Computed effects of paired side-chain swaps in a minibinder against an IS110-like transposase domain

The most distinctive residue of this site is an arginine about midway along a target helix, its charge exposed beside a strip of small and greasy side chains. The target is the transposase IS110-like N-terminal domain-containing protein from Bacillales; transposases of this family move DNA elements within genomes.

Target sequence: MHSISNKKINQVTDQTLVVGMDIAKKKHYACFVDERGRGLKKPFPVLQSKEGLEWLYQCIVEAMKEFGKTEVIVGIEPTGHYWLNLAYFLDEKGIPLVMTNPMHVKRSKELDDNLPTKHDAKDALVIARLVKDGRFSYPRILKGMEAELRVGATFRSKLVEEQGAVRNQMIRWLDRYFPEFTQVFPSFGKMALAVLEYTPFPSDLAGKELEEVLALYRQSEGLQSPQSPKAKKLIELAQHSIGVTEGQQMARIEIATLVRRYRQLEEEIEALTEQLIELVQTSVEYDG

Starting binder, a minibinder of 81 residues: MDLRSLKEQLERIARILRELRRKYEAIRQASSGSGNSAGEETLDILEAMLELLVSIWDELVERFRRERKERRAEERRRRRQ

Modelled complex:
Amino acid sequence: MHSISNKKINQVTDQTLVVGMDIAKKKHYACFVDERGRGLKKPFPVLQSKEGLEWLYQCIVEAMKEFGKTEVIVGIEPTGHYWLNLAYFLDEKGIPLVMTNPMHVKRSKELDDNLPTKHDAKDALVIARLVKDGRFSYPRILKGMEAELRVGATFRSKLVEEQGAVRNQMIRWLDRYFPEFTQVFPSFGKMALAVLEYTPFPSDLAGKELEEVLALYRQSEGLQSPQSPKAKKLIELAQHSIGVTEGQQMARIEIATLVRRYRQLEEEIEALTEQLIELVQTSVEYDG
Amino acid sequence: MDLRSLKEQLERIARILRELRRKYEAIRQASSGSGNSAGEETLDILEAMLELLVSIWDELVERFRRERKERRAEERRRRRQ
Repeated sequence: MHSISNKKINQVTDQTLVVGMDIAKKKHYACFVDERGRGLKKPFPVLQSKEGLEWLYQCIVEAMKEFGKTEVIVGIEPTGHYWLNLAYFLDEKGIPLVMTNPMHVKRSKELDDNLPTKHDAKDALVIARLVKDGRFSYPRILKGMEAELRVGATFRSKLVEEQGAVRNQMIRWLDRYFPEFTQVFPSFGKMALAVLEYTPFPSDLAGKELEEVLALYRQSEGLQSPQSPKAKKLIELAQHSIGVTEGQQMARIEIATLVRRYRQLEEEIEALTEQLIELVQTSVEYDG
Repeated sequence: MDLRSLKEQLERIARILRELRRKYEAIRQASSGSGNSAGEETLDILEAMLELLVSIWDELVERFRRERKERRAEERRRRRQ
């Protein structure tokens, strides 16, 4: 497992072609400068495509020959994830990539990346000049196992955040339609979800027989023995509930959807967690 | 997931974390002062694994706290009855 490049240069010299690039979704801008920051090629567009990146490479090779350069360094300001395609391309060609501090480049170019503007060209030149001044750091570009762990960890974190958002929506639903629910169920375990699935409103419970209600909850997947005391308390609370009764037809659709989403996210998080733990365990057992 | 299942997962993760930390320290000591790039890459992978498992651990601990909150509410109700 290697970082993106082992080739590093200590400083820009008169043998170094410095390339500054302003990164965007569909089209980058590149410029070439010498060790003094003087333009060797006017800023030009580079399409986010294989053809565009190969063209950039050809331009670099030609400029190195024309201006007598034996080294090249490409500098960027990282914007989102669009620089990664360029980074792996340059690594394959053996060309060092470095990053400049985003705080040094203004946000005035929040325009659509598809528009060729003079601001994009100016930013490429600013980046090149920061690089020639040594104001850069080497990125760490992930490969192999480390990349799998990073992608998996990021995705898992997003799923957990999404489930938290659904949980908050369910809490707000309960505050409106069945606020007494949390006296019995402060969290959303299997029985709590079964209640919201089959008898979400006080009107679904008031005046009902205990065994009738328990029979409904037994239909829920993975709930073998719904707790009788909790159901009894919930029926009692339902008879004196202050829950809103207007809009129940649509609110019933809403809570059914939220319960379904909560369960789906639960399953996805559990499955991904197991896959990630297995990945770690397999690596530990084989590599030692 | 109930409290028992959460405890089992936390114990599983703790065992893996102990093994990873042991391997991390062994490699770190063996490669200290040598400048061995292969050892540094292995340490990077182990660090990524440790960070991932700690993240999972922290999330499961938060789940455990929510489930324990339900148990405390039941205990208070019994005392009043």

That arginine is the target's R156. Its helix also presents M145, L149, A153 and V160, with a second arginine, R150, among them. A second target helix contributes E266, E270, T273, E274, L276, I277, V280 and Q281, and the lysines K230 and K233 lie towards one edge. The binder meets this surface with two helices, helix 1 and helix 2, preceded by a short N-terminal loop. Every structure and every change in binding reported here was computed with a prediction model; nothing was measured. Swaps were made in pairs on the reference, the best design so far.

Step 1 was L20M/I56A. On helix 1, the binder's L20 rested against the target's V284; on helix 2, I56 lay against R156 and T273. My guess is that L20M/I56A weakens predicted binding by a large margin, so the starting design stayed the reference. The model gave no reliable placement for the variant, so its new contacts are unknown. Alanine's loss of greasy bulk at position 56 may have contributed, but the two swaps cannot be separated.

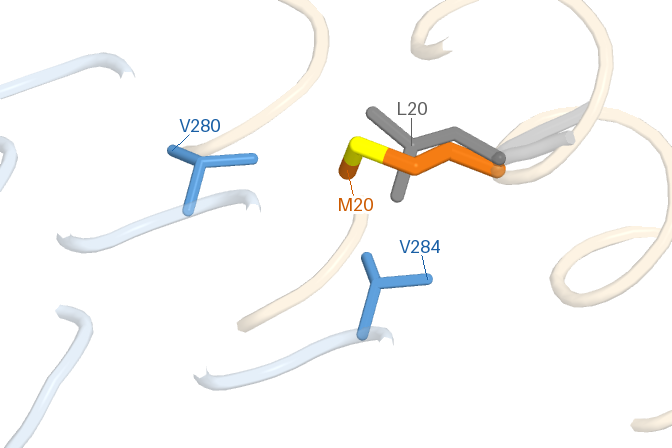
Close-up of the binder swap L20M, with the old side chain in gray, the new one in orange and the target's V280 and V284 in blue. These views use one predicted model apiece and draw its polar contacts as dashes; only those that persist from model to model count as bonds in the text.

Step 2 was I16L/R77F. The binder's I16, on helix 1, touched the target's Q281, while R77, near the end of helix 2, had no lasting partner. If I16L/R77F is made, binding to the target is predicted to be better, and this variant became the reference. L16 kept the Q281 contact, and F77 settled against V184 and K233. Elsewhere, the binder's R12 gained a salt bridge with E278, and A48 reached R150. The new contact at position 77 probably helped, since an aromatic ring can cover both a valine and the carbon chain of a lysine.

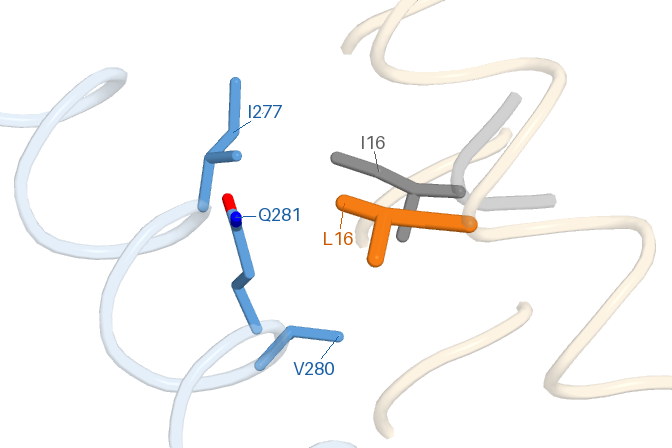
Close-up of the binder swap I16L, with the target's I277, V280 and Q281.

Step 3 was M1F/D44N. The binder's M1, in the N-terminal loop, only grazed the target's E266 and E270. D44, at the start of helix 2, made a salt bridge with R140 but also sat near E146, a residue of its own charge. Carrying M1F/D44N, the binder is, in relation to the reference, improved in predicted binding, and it became the new reference. F1 lay firmly against E266 and E270, and N44 held R140 through a hydrogen bond. The binder's I56 moved from T273 to L276, and its R63 came near R156, another positive charge. One plausible reason is that neutral asparagine kept a polar link to R140 without repelling E146.

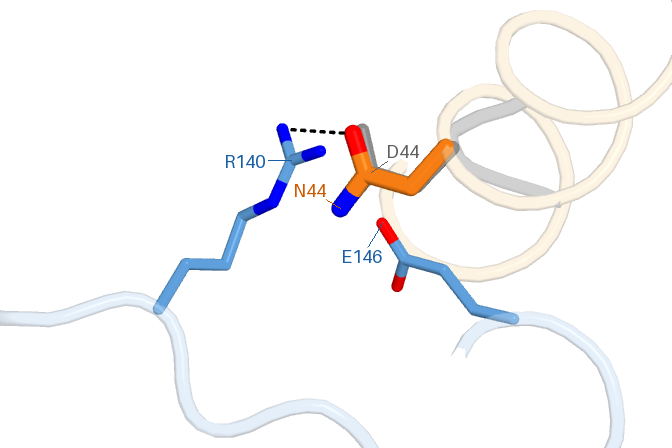
Close-up of the binder swap D44N, with the target's R140 and E146.

Step 4 was R66Q/E70A, both on helix 2. The binder's R66 sat near the target's R167, like charge facing like, and E70 made a hydrogen bond to S187 and a salt bridge with K230. My guess is that R66Q/E70A weakens predicted binding, so the reference was kept. Q66 found no stable partner, and A70 merely brushed S187. The binder's F1 lost E266, L53 lost V280, and I56 exchanged L276 for T273, while I45 gained E146. The likeliest cost is the missing charge pair, because alanine cannot answer K230.

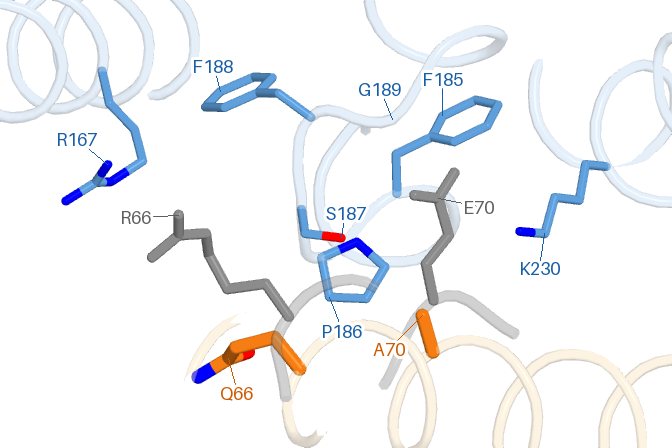
Close-up of the binder swaps E70A and R66Q, with the target's R167, F185, P186, S187, F188, G189 and K230.

Step 5 was L53Q/E59K, again on helix 2. The binder's L53 covered the target's V280, and E59 paired with R156 while lying along V160. If L53Q/E59K is made, binding to the target is predicted to be much poorer, and the reference did not change. No trustworthy placement came out, so no new contacts can be described. Lysine would bring positive charge towards R156, and glutamine would set a polar group at a greasy spot; either could be at fault.

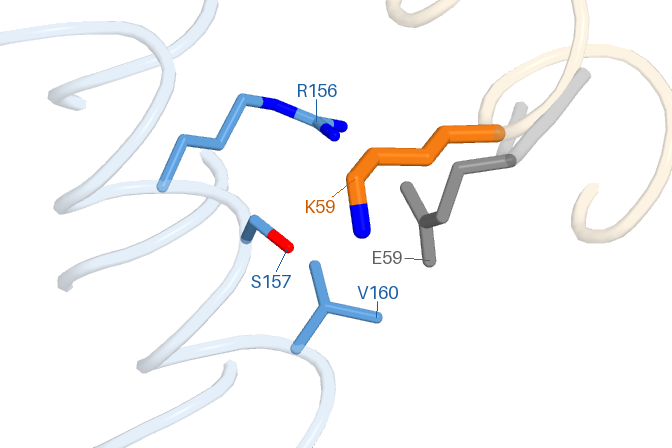
Close-up of the binder swap E59K, the variant laid onto the earlier design's pose, with the target's R156, S157 and V160.

Step 6 was E41Y/I45Y. The binder's E41, near the start of helix 2, had no lasting partner, and I45 rested on the target's M145. Carrying E41Y/I45Y, the binder is, in relation to the reference, severely impaired in predicted binding, and the reference stood. Y41 still touched nothing steadily, yet Y45 reached M145, E146, L149 and S283, with a hydrogen bond to S283. The binder's K23 also bonded to the backbone of V284, I56 exchanged L276 for T273, and R63 was no longer near R156. These contacts do not explain so large a loss.

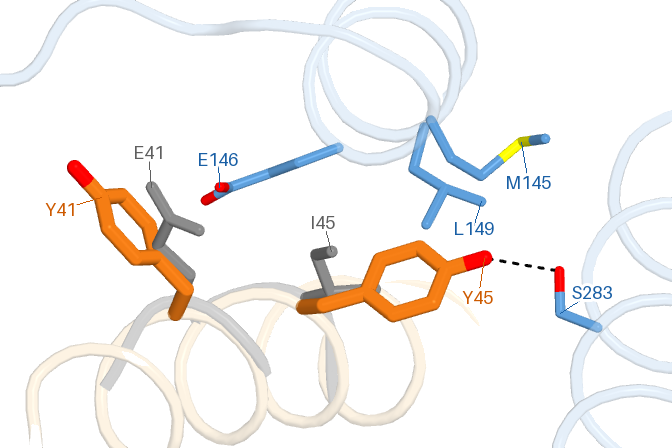
Close-up of the binder swaps I45Y and E41Y, with the target's M145, E146, L149 and S283.

Step 7 was S55W/F77L on helix 2. The binder's S55 skimmed the target's R156, and F77 lay on V184 and K233. My guess is that S55W/F77L weakens predicted binding, and the reference was retained. W55 covered R156 and S157, while L77 touched K230 and K233 but not V184. The binder's N44 lost its hydrogen bond to R140, which may have contributed, though the contacts do not settle the matter.

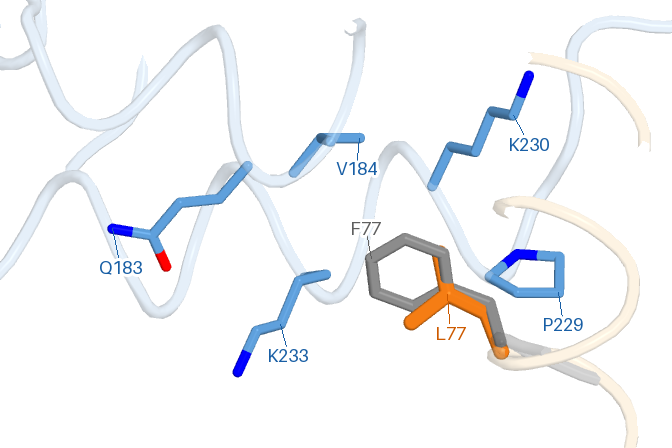
Close-up of the binder swap F77L, with the target's Q183, V184, P229, K230 and K233.

Step 8 was E70Y/E74L. On helix 2, the binder's E70 bonded to the target's S187 and paired with K230, and E74 lay against Q227 and K230. If E70Y/E74L is made, binding to the target is predicted to be poorer, so the reference remained in place. Neither Y70 nor L74 kept a steady contact. The binder's E67 took up a hydrogen bond to S187 and I56 gained T273, but F1 lost E266, Q9 lost E274 and L53 lost V280. Removing two negative charges near K230 is a likely cause.

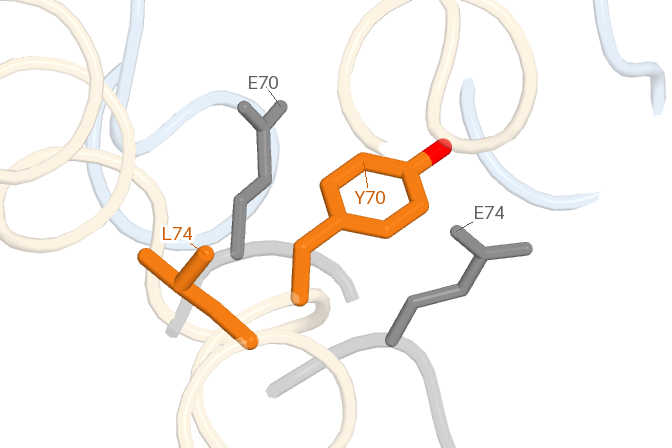
Close-up of the binder swaps E70Y and E74L, the old binder laid onto the new pose, with no target residue close enough to be drawn.

Step 9 was F1H/E59F. The binder's F1, in the loop, covered the target's E266 and E270, and E59, on helix 2, paired with R156 and lay along V160. Carrying F1H/E59F, the binder is, in relation to the reference, impaired in predicted binding, and the reference held. H1 had no stable partner; F59 touched V160 and I269. The binder's Q9 lost E274, L53 lost V280, and I56 exchanged L276 for T273, while I45 gained E146. Phenylalanine suits V160 but cannot neutralize R156, which may account for part of the loss.

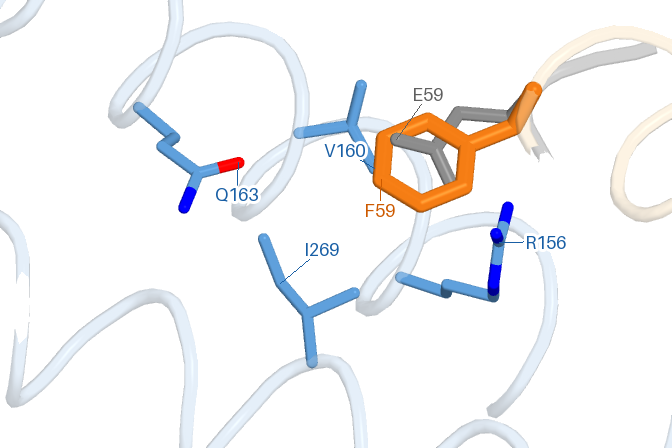
Close-up of the binder swap E59F, with the target's R156, V160, Q163 and I269.

Step 10 was E19I/E51D. The binder's E19, on helix 1, rested on the target's V284, and E51, on helix 2, made a salt bridge with R150. My guess is that E19I/E51D leaves predicted binding about unchanged, and the reference was not replaced. I19 stayed on V284 and D51 still paired with R150, though the binder's I56 lost L276. Aspartate keeps the negative charge that R150 calls for, a probable reason for the small effect.

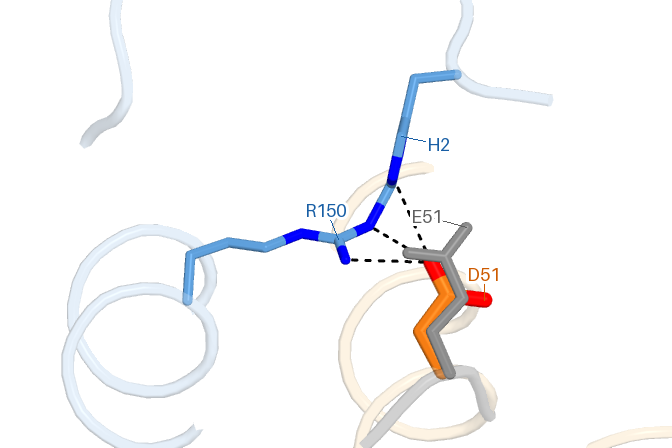
Close-up of the binder swap E51D, with the target's H2 and R150.

Step 11 was E19F/L52W. The binder's E19 rested on the target's V284, and L52, central on helix 2, lay between A153 and L276. If E19F/L52W is made, binding to the target is predicted to be poorer, and the reference stayed. F19 kept V284. W52 reached L142, L149, R150 and A153 but left L276. Around them the binder's Q9 gained I277 and L16 gained V284, while I45 moved from M145 to E146, A48 lost L149 and N44 lost its bond to R140. The bulk of tryptophan may have disturbed these neighbours.

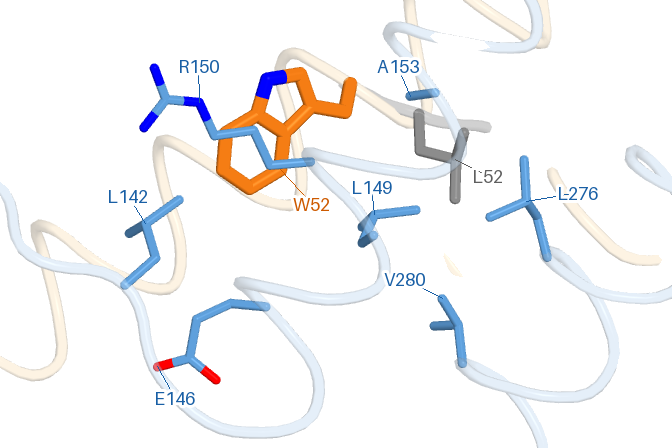
Close-up of the binder swap L52W, with the target's L142, E146, L149, R150, A153, L276 and V280.

Step 12 was F1Y/F77E. The binder's F1 lay on the target's E266 and E270, and F77, far along helix 2, on V184 and K233. Carrying F1Y/F77E, the binder is, in relation to the reference, about unchanged in predicted binding, so the reference was kept. Y1 lay on E270, and its backbone made hydrogen bonds to E266 and E270; E77 barely met K233. The binder's I56 exchanged L276 for T273. Tyrosine's ring probably stands in well for that of phenylalanine.

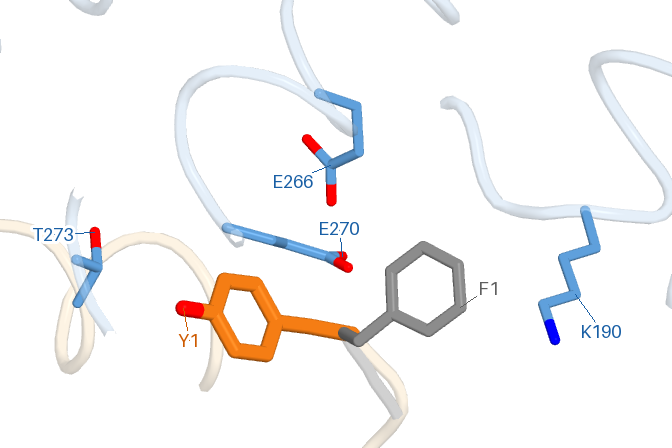
Close-up of the binder swap F1Y, with the target's K190, E266, E270 and T273.

Step 13 was E51D/E74Q on helix 2. The binder's E51 paired with the target's R150, and E74 lay on Q227 and K230. My guess is that E51D/E74Q leaves predicted binding roughly unchanged, and the reference did not move. D51 preserved the salt bridge, and Q74 kept both neighbours and added a hydrogen bond to Q227, although the binder's I56 lost L276. Both replacements remained polar, which fits the small effect.

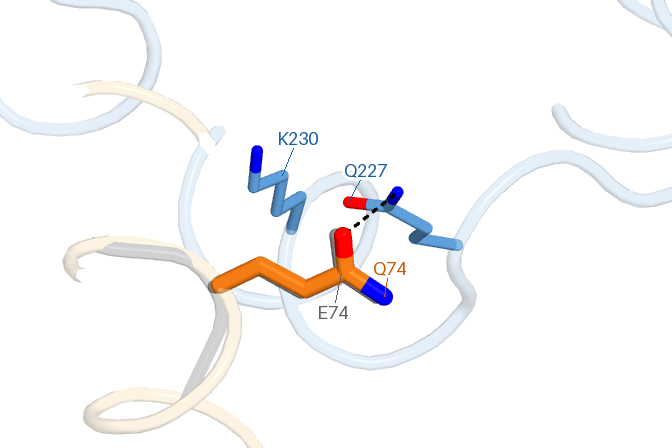
Close-up of the binder swap E74Q, with the target's Q227 and K230.

Step 14 was Q9E/R66V. The binder's Q9, on helix 1, made a hydrogen bond to the target's E274, and R66, on helix 2, sat near R167. If Q9E/R66V is made, binding to the target is predicted to be poorer, and the reference survived. E9 now faced E274 with the same charge, and V66 only skimmed S187. The binder's F1 lost E266, I56 exchanged L276 for T273, and R63 moved away from R156. Repulsion between E9 and E274 is a likely contributor.

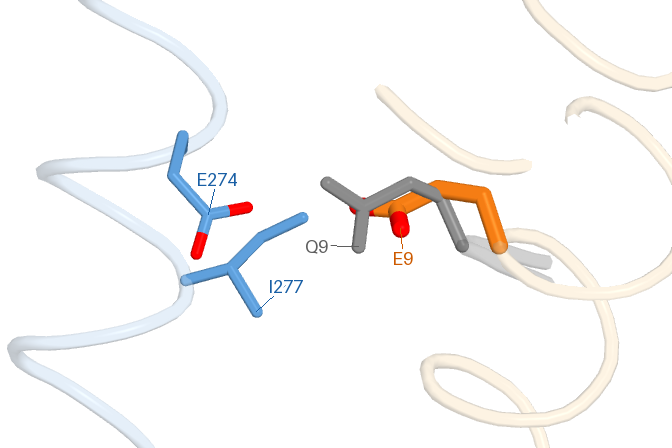
Close-up of the binder swap Q9E, with the target's E274 and I277.

Step 15 was F1K/A48E. The binder's F1 covered the target's E266 and E270, and A48, on helix 2, sat against L149 and R150. Carrying F1K/A48E, the binder is, in relation to the reference, greatly impaired in predicted binding, and the reference was unchanged. K1 held no steady contact. E48 paired with R150 but came near E146, and the binder's E51 lost its own salt bridge with R150. M49 gained M145, I56 gained T273 and R63 paired with E270, whereas Q9 lost E274 and L53 lost V280. A charged side chain probably fits poorly beside L149 and E146.

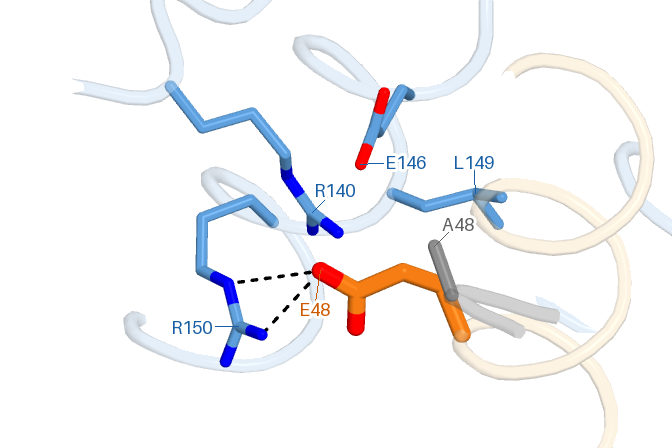
Close-up of the binder swap A48E, with the target's R140, E146, L149 and R150.

Step 16 was I56Y/F77W on helix 2. The binder's I56 touched the target's R156, L276 and I277, and F77 lay on V184 and K233. My guess is that I56Y/F77W weakens predicted binding by a large margin, and the reference stood. Y56 kept only T273, and W77 moved to P229. The binder's I45 gained E146, but F1 lost both glutamates and Q9 lost E274. Tyrosine may be too large for the place isoleucine filled.

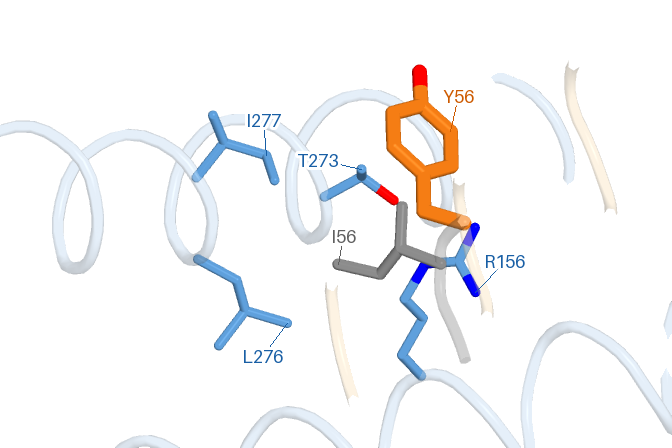
Close-up of the binder swap I56Y, with the target's R156, T273, L276 and I277.

The best design overall was therefore the one reached at step 3, carrying M1F, I16L, D44N and R77F. Its binding is predicted to be far better than that of the starting design.

Final binder: FDLRSLKEQLERIARLLRELRRKYEAIRQASSGSGNSAGEETLNILEAMLELLVSIWDELVERFRRERKERRAEERFRRRQ

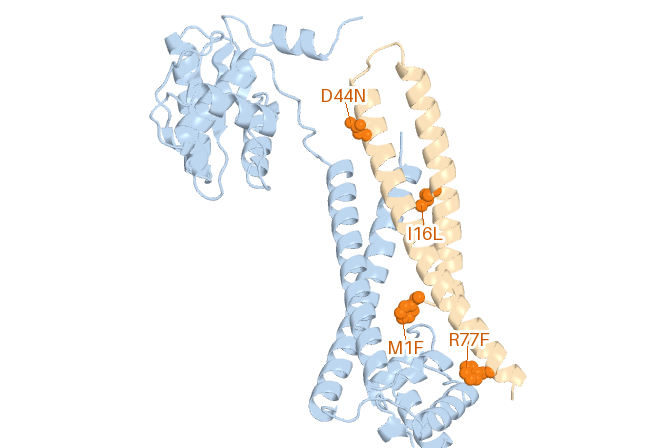
The whole final complex, with the target in pale blue, the binder in pale orange and the side chains that differ from the start as orange spheres.

Taken together, the predictions favor a greasy central strip on binder helix 2, flanked by well-placed charges. I45, A48, L52, L53 and I56 carry that strip against the target's M145, L149, A153, L276 and V280. They appear to want aliphatic side chains of about their present size: both alanine and tyrosine at 56, tyrosine at 45, tryptophan at 52, glutamine at 53 and glutamate at 48 all came in losing pairs. Around the strip, acidic side chains suit the target's basic ones. E59 faces R156, and both lysine and phenylalanine there accompanied losses; E70 faces K230, and alanine and tyrosine there did likewise. Position 51 needs a negative charge for R150, and aspartate served as well as glutamate. Position 74 tolerated glutamine. On helix 1, Q9 is better left neutral beside E274, while position 19 accepted isoleucine. In the loop, phenylalanine or tyrosine at position 1 is favored over histidine or lysine, and asparagine at 44 suits R140 next to E146. Position 77 is less certain: phenylalanine arrived with a gain, yet glutamate cost little. Nor did removing R66 from beside R167 bring a gain in either pair. Because every swap had a partner, these remain leanings, best tested one position at a time.